Side-chain replacements in a minibinder against a dinitrogenase iron-molybdenum cofactor biosynthesis domain-containing protein

The target is a dinitrogenase iron-molybdenum cofactor biosynthesis domain-containing protein from Bacillota.

Target sequence, possibly a single domain: MMIAAATEENGMSAVIPDTMERAKGVMLFDLETDDPPRFVTENLAKHIVEAQCEALLCGFIYDTQFFETVAGAGVTRYLAAGLTVEEAVTAMNAYQLNMIPDYVGGPGCSDHGHDHEDCGCEKS

Starting binder: MEKIDEEAEKKMSGRIRLLMKWKKIAIKEIKKYEDDKSKILELLNELEKLKQENIEEYKKLKEKGVPKTYREQYDAVLGEFDAYLEKVLSQ

The predicted pose of the binder on its target:
Amino acid sequence: MMIAAATEENGMSAVIPDTMERAKGVMLFDLETDDPPRFVTENLAKHIVEAQCEALLCGFIYDTQFFETVAGAGVTRYLAAGLTVEEAVTAMNAYQLNMIPDYVGGPGCSDHGHDHEDCGCEKS
Amino acid sequence: MEKIDEEAEKKMSGRIRLLMKWKKIAIKEIKKYEDDKSKILELLNELEKLKQENIEEYKKLKEKGVPKTYREQYDAVLGEFDAYLEKVLSQ
Repeated sequence: MMIAAATEENGMSAVIPDTMERAKGVMLFDLETDDPPRFVTENLAKHIVEAQCEALLCGFIYDTQFFETVAGAGVTRYLAAGLTVEEAVTAMNAYQLNMIPDYVGGPGCSDHGHDHEDCGCEKS
Repeated sequence: MEKIDEEAEKKMSGRIRLLMKWKKIAIKEIKKYEDDKSKILELLNELEKLKQENIEEYKKLKEKGVPKTYREQYDAVLGEFDAYLEKVLSQ
């Protein structure tokens, strides 16, 4: 299971920033192998897609094209801002993270059912 | 004290993972045949069938008792799968 995590620095103890756009790069790692993690700092969406990541652990996504590229390739985005990569993986595996439904201000960014503010983007 | 069936909980995790995998496979296969409308419609029919079978199993597991966070995750993943299939069908 290939996972991407948007981080401020290289490392599995790195913190996930509040927004995807503040990330210095993306950690790429496989939960099912002992292969060493990789850290990429350029062409982030391309690397996430080419690594066949099943999930992206990140903050809010403001870049429309980044969201559409990642989501359009079937990568599930989880809101993990403020967690370390290790903490985010633990929370994801326990189904404790909310999925990010759209980029901030996008058409899919609306509260389901009750109009409360718990989705992964702002409701306007 | 939420009543949770441990076997249903494990099977529920499998239902979520299958939907995530089918979403990725569907995107890859539909993109592979993007110029062949008859093949895309065939794929959509098969994916709709697989989706409905997964939904029927989900209903059975939900009746047995599964954690709320698992049900919420399933609904979110299913919603995104549905949105993708609708987008492809409308093209």

All structures, and every gain, loss or tie described here, are computed estimates rather than measurements.

The K23R/K24E mutant scores far below the starting binder, which remains the parent. Originally, K23 in helix 1 hydrogen-bonds to target T76, while K24 lies against target E54 and bonds to the backbone of C53 and A73. The mutant has no reliable predicted placement. Glutamate cannot donate those bonds and may repel E54, but the replacements are not separated here.

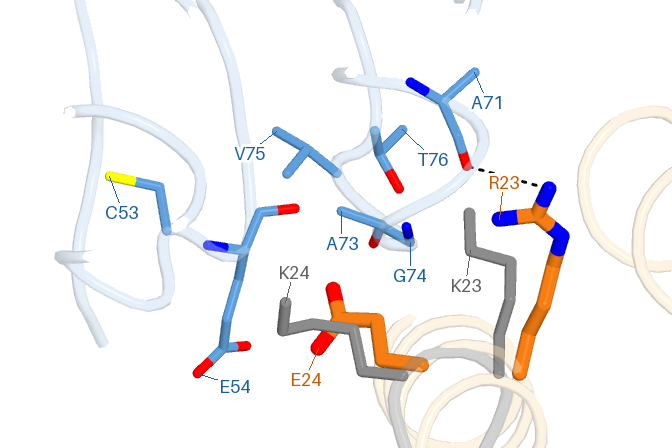
Binder K23R/K24E near target C53, E54, A73 and T76, with old side chains gray, new ones orange and target residues blue. Here and below, any dashes link polar atoms that lie close in one sampled model; the text goes by what most predictions agree on, which may be fewer bonds.

T69S/Q73N, in helix 3, scores above the parent and replaces it. T69 only grazes target A94 and Y95, whereas serine hydrogen-bonds to the Y95 backbone. N73 gives up glutamine's bond to the target L97 backbone, but keeps the bond to Y78 and now also rests against that ring. Smaller polar side chains may fit this surface more closely.

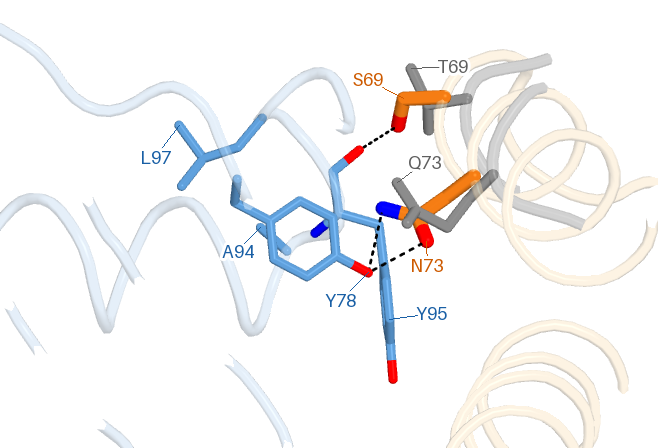
Binder T69S/Q73N with target Y78, A94, Y95 and L97.

K24E alone scores far below the new parent. The lysine lies along target Q52, C53, E54 and G74, and with glutamate the binding mode becomes uncertain. Repulsion from E54 is a likely cause, and this replacement could account for the first mutant's drop.

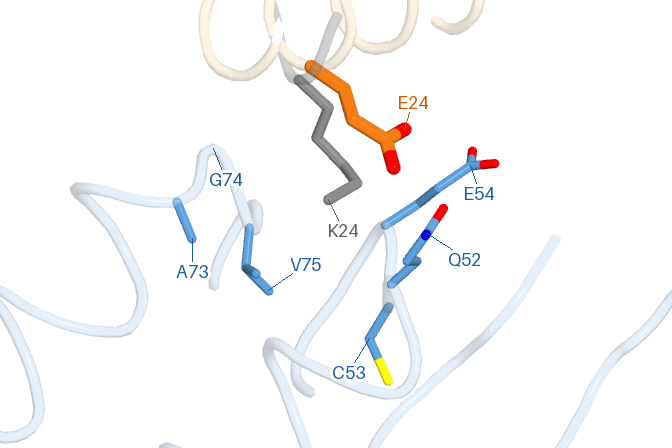
Binder K24E, overlaid on the parent's pose, with target Q52, C53, E54 and G74.

I16N/E80F also scores far below the parent, without a dependable modelled complex. I16 in helix 1 gives target Y95 a nonpolar partner, and E80 in helix 3 forms a salt bridge with target R77. One replacement puts an amide against the ring and the other removes the charge pair, so either could be responsible.

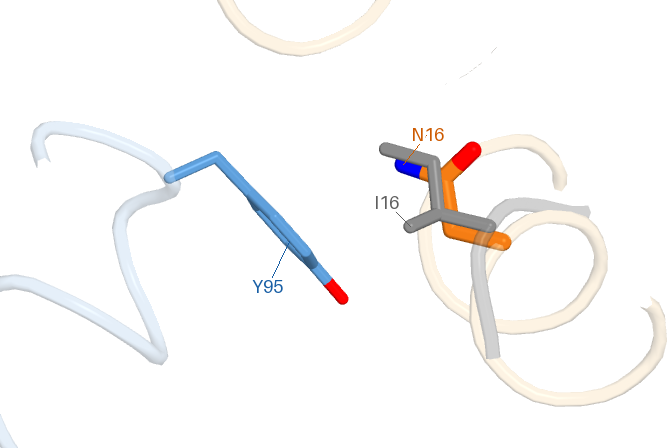
Binder I16N, overlaid on the parent's pose, beside target Y95.

With Y70L, the binder scores below the parent. The helix 3 tyrosine touches target A94 and Y95, but leucine reaches only Y95, and binder S13 loses its hydrogen bond to that residue. The larger, hydroxyl-bearing side chain may help organize the surroundings of Y95.

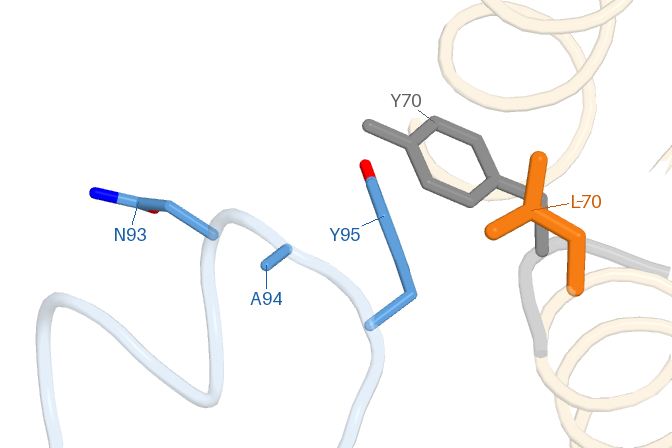
Binder Y70L with target N93, A94 and Y95.

The I27Q/S69V mutant scores far below the parent and cannot be placed with confidence. I27 in helix 1 ordinarily meets target A73, a nonpolar contact that glutamine may suit poorly. Valine at 69 lacks a hydroxyl for bonding to the target Y95 backbone. Their separate costs are unknown.

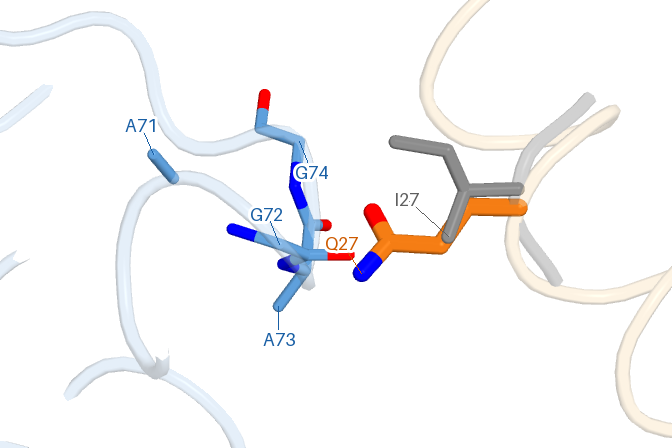
Binder I27Q, overlaid on the parent's pose, with target A71, G72, A73 and G74.

M20L/K24R scores below the parent. In helix 1, L20 settles against target T76, which methionine only brushes, and R24 forms a salt bridge with target E54. However, the binder shifts, parting I27 from target A73 and loosening N73 from the target Y78 ring. These losses may outweigh the new charge pair.

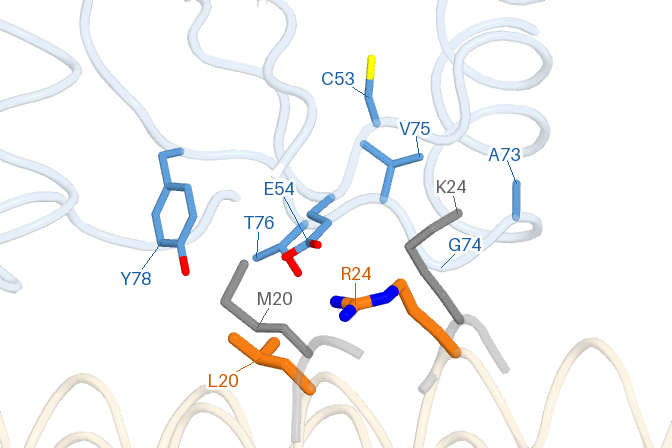
Binder M20L/K24R with target E54, G74, T76 and Y78.

K23R/E80A scores far below the parent, and its position on the target is unresolved. Alanine cannot maintain E80's salt bridge with target R77. Arginine keeps the positive charge that K23 holds near R77, and its bulkier tip may disturb the bond to target T76.

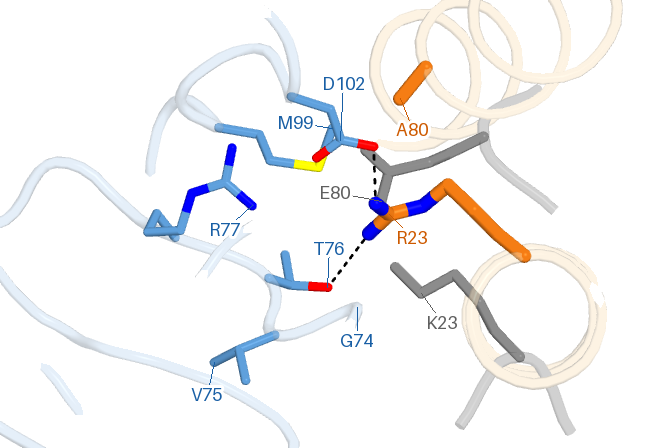
Binder K23R/E80A with target G74, T76, R77 and M99.

For R17L/Y70F, the score is below the parent's. L17 in helix 1 preserves the contact with target M1, while F70 touches target Y95 but no longer A94. Binder I27 also loses target A73, and binder N73 loses Y95. As with Y70L, the missing hydroxyl may matter, although R17L could contribute.

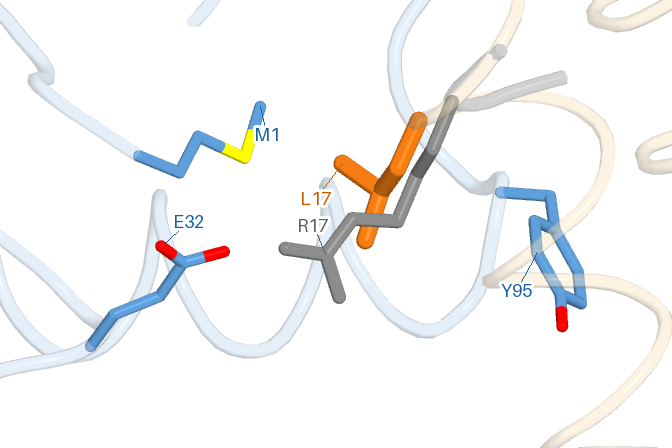
Binder R17L with target M1, E32 and Y95.

The M20G/K21Q mutant scores far below the parent and yields no trustworthy arrangement. M20 lightly touches target M1, E54, A55, T76 and Y78, and K21 rests against target E54. Glycine may leave a gap and weaken helix 1, while glutamine removes a positive charge beside an acid.

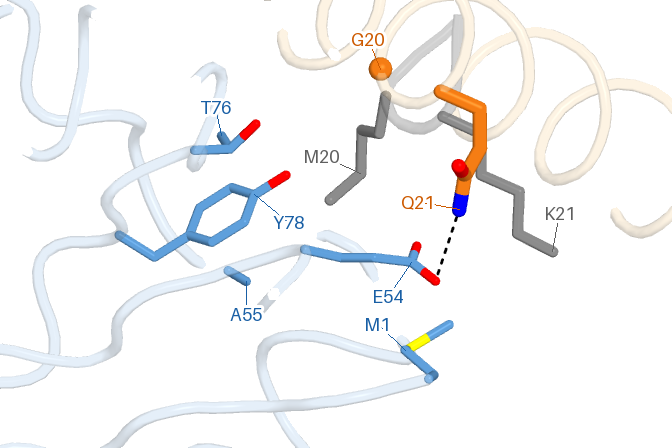
Binder M20G/K21Q with target M1, E54, A55, T76 and Y78.

K24Y/K28R scores about level with the parent, which is retained. Y24 covers target Q52, E54 and G74 much as lysine does, while R28 loses lysine's faint contact with Q52. Binder K21 gains a salt bridge with E54, which may compensate. Position 24 thus appears not to require a positive charge.

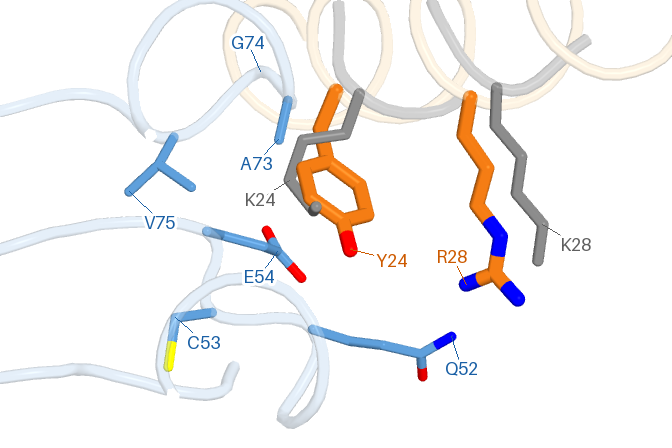
Binder K24Y/K28R with target Q52, C53, E54 and G74.

Y74F scores above the parent and is carried forward. Neither ring at this helix 3 position makes steady contact with the target, and binder K24 loses its contact with target Q52. The interface does not explain the gain, which might arise from packing within the binder.

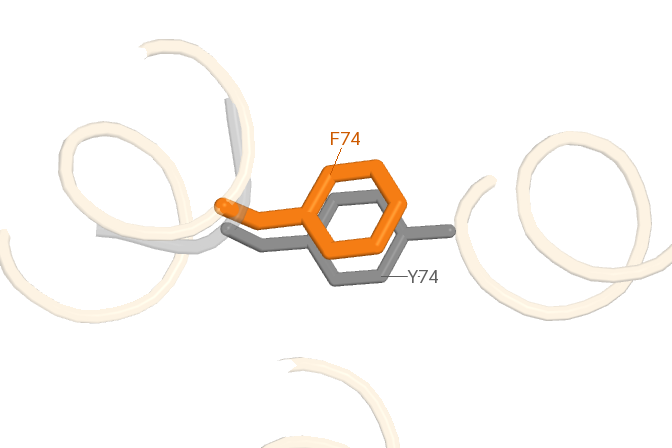
Binder Y74F, with no target residue close enough to be drawn.

S69V/Y70E scores far below the parent, with no credible docked structure. Both positions face target Y95: valine removes the hydrogen bond to its backbone, and glutamate substitutes a charge for an aromatic contact. Both mutants containing S69V fall steeply, but neither isolates it.

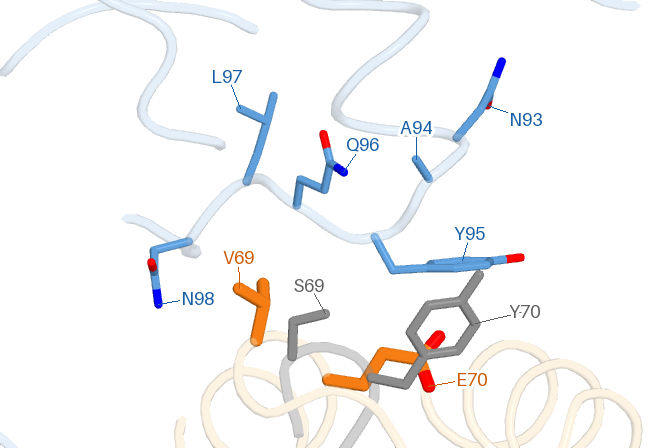
Binder S69V/Y70E with target A94, Y95, Q96 and L97.

The K51L/K68Q mutant scores above the parent and succeeds it. Position 51 in helix 2 and position 68 in helix 3 have no persistent target contact before or after. Binder K24 regains target Q52, but the contacts offer little explanation otherwise. An effect on the binder's fold or overall charge is possible.

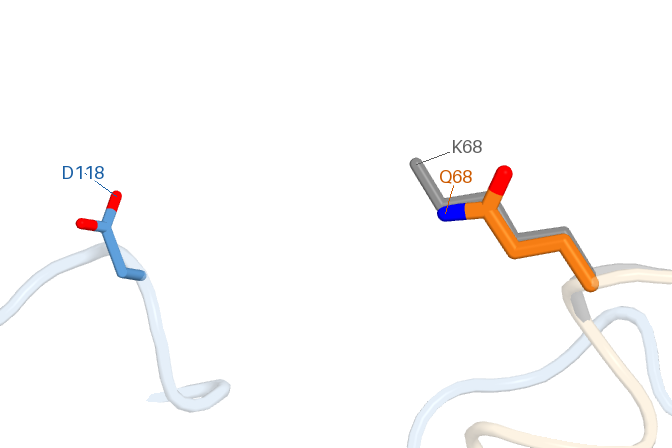
Binder K68Q with target D118.

K28G/E80D scores above the parent, and both replacements are kept. G28 gives up a marginal contact with target Q52, while the shorter D80 retains the salt bridge with target R77 and the contact with M99. Binder K87 gains a salt bridge with target E68, K23 bonds to the target G74 backbone, and I27 moves from target A73 to G74. The pair may let the helices seat more favorably.

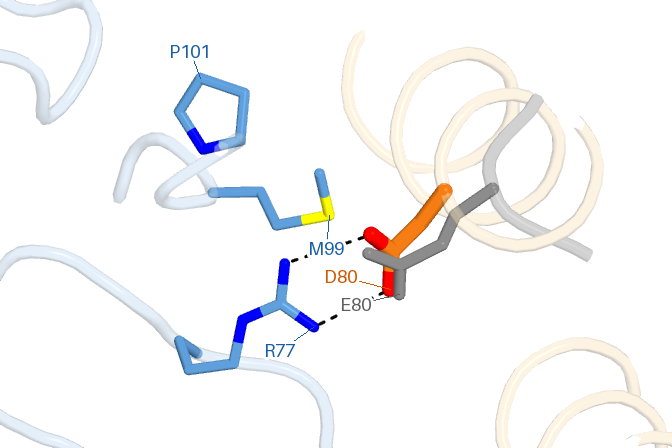
Binder E80D with target R77, M99 and P101.

With N73V, the score is essentially unchanged and the parent stays. Valine keeps the contact with target Y95 but loses both the hydrogen bond and the packing with target Y78. Binder M20 trades target M1 for Y78, possibly making up the difference.

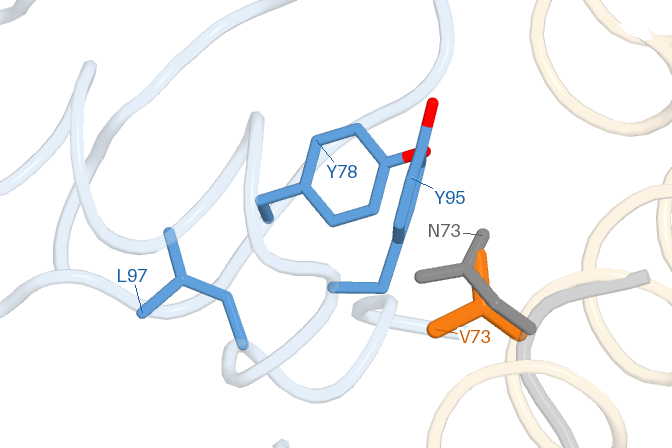
Binder N73V with target Y78, Y95 and L97.

L19F/K60E scores far below the parent. Neither position 19 in helix 1 nor position 60 in helix 2 steadily touches the target in either design. Binder K21 and I27 even gain contacts with target E54 and A73, respectively, so the interface leaves the drop unexplained.

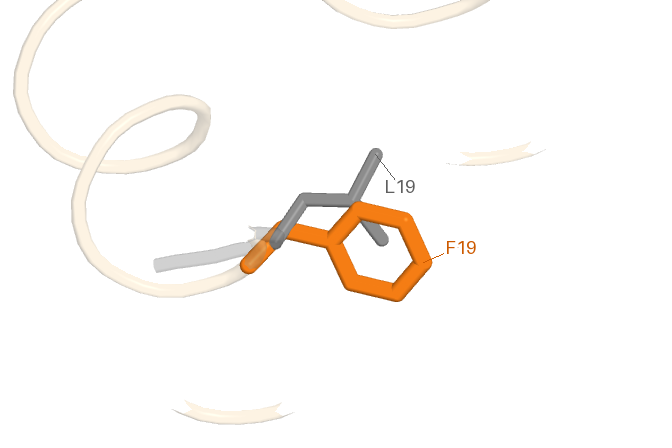
Binder L19F, with no target residue near enough to be shown.

R17E/V77Y scores far below the parent, leaving the binding geometry in doubt. R17 ordinarily lies against target M1, and V77 in helix 3 just reaches target T76, Y78 and M99. Tyrosine may crowd that space, while the charge reversal at 17 may be unwelcome near target acids.

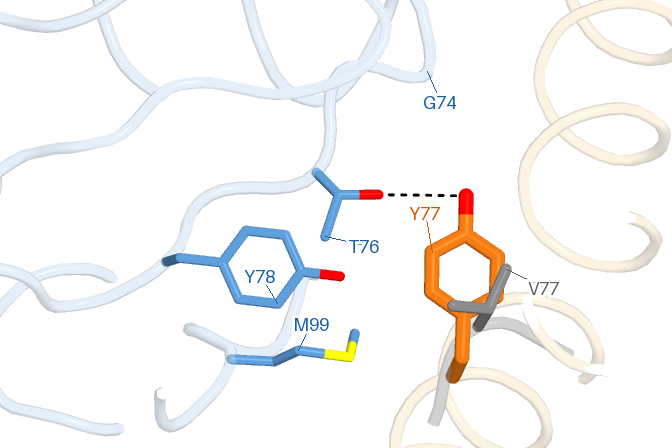
Binder V77Y, overlaid on the parent's pose, with target G74, T76, Y78 and M99.

The best design overall carries K28G/K51L/K68Q/T69S/Q73N/Y74F/E80D. It scores far above the starting binder, and its interface is predicted with confidence.

Final binder: MEKIDEEAEKKMSGRIRLLMKWKKIAIGEIKKYEDDKSKILELLNELEKLLQENIEEYKKLKEKGVPQSYRENFDAVLGDFDAYLEKVLSQ

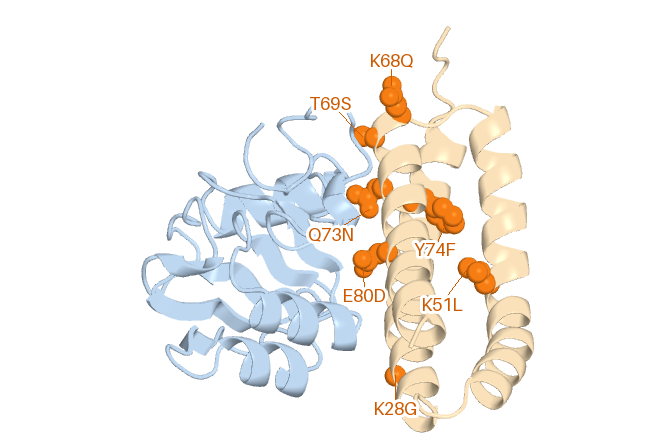
The whole final complex, with the target pale blue, the binder pale orange and side chains that differ from the start as orange spheres.

The predictions favor an interface carried by helices 1 and 3. Target Y95 is surrounded by small hydroxyl side chains at binder positions 13 and 69, a nonpolar I16 and a tyrosine at 70, for which leucine is a poorer substitute. Binder position 73 bonds to target Y78 as asparagine but tolerates valine. Target R77 is matched by an acid at binder position 80, aspartate in the best design, with binder A76 and D80 against target M99 and binder K87 paired with target E68.

Along helix 1, the models favor R17 and M20 against target M1, K23 donating hydrogen bonds to target G74 and T76, and I27 against G74, with K31 bonding to the target G72 backbone. Position 24 suits lysine, or apparently tyrosine, across target Q52 to E54.

The clearest thing to avoid is an acid at binder position 24. Evidence from paired replacements also argues against removing the acid at 80 or the hydroxyl at 69, and against polar residues at 16 or 27, acids at 17 or 70, glycine at 20, arginine at 23 and a large ring at 77. Positions away from the interface also move the predictions in both directions, so they cannot be assumed free to vary.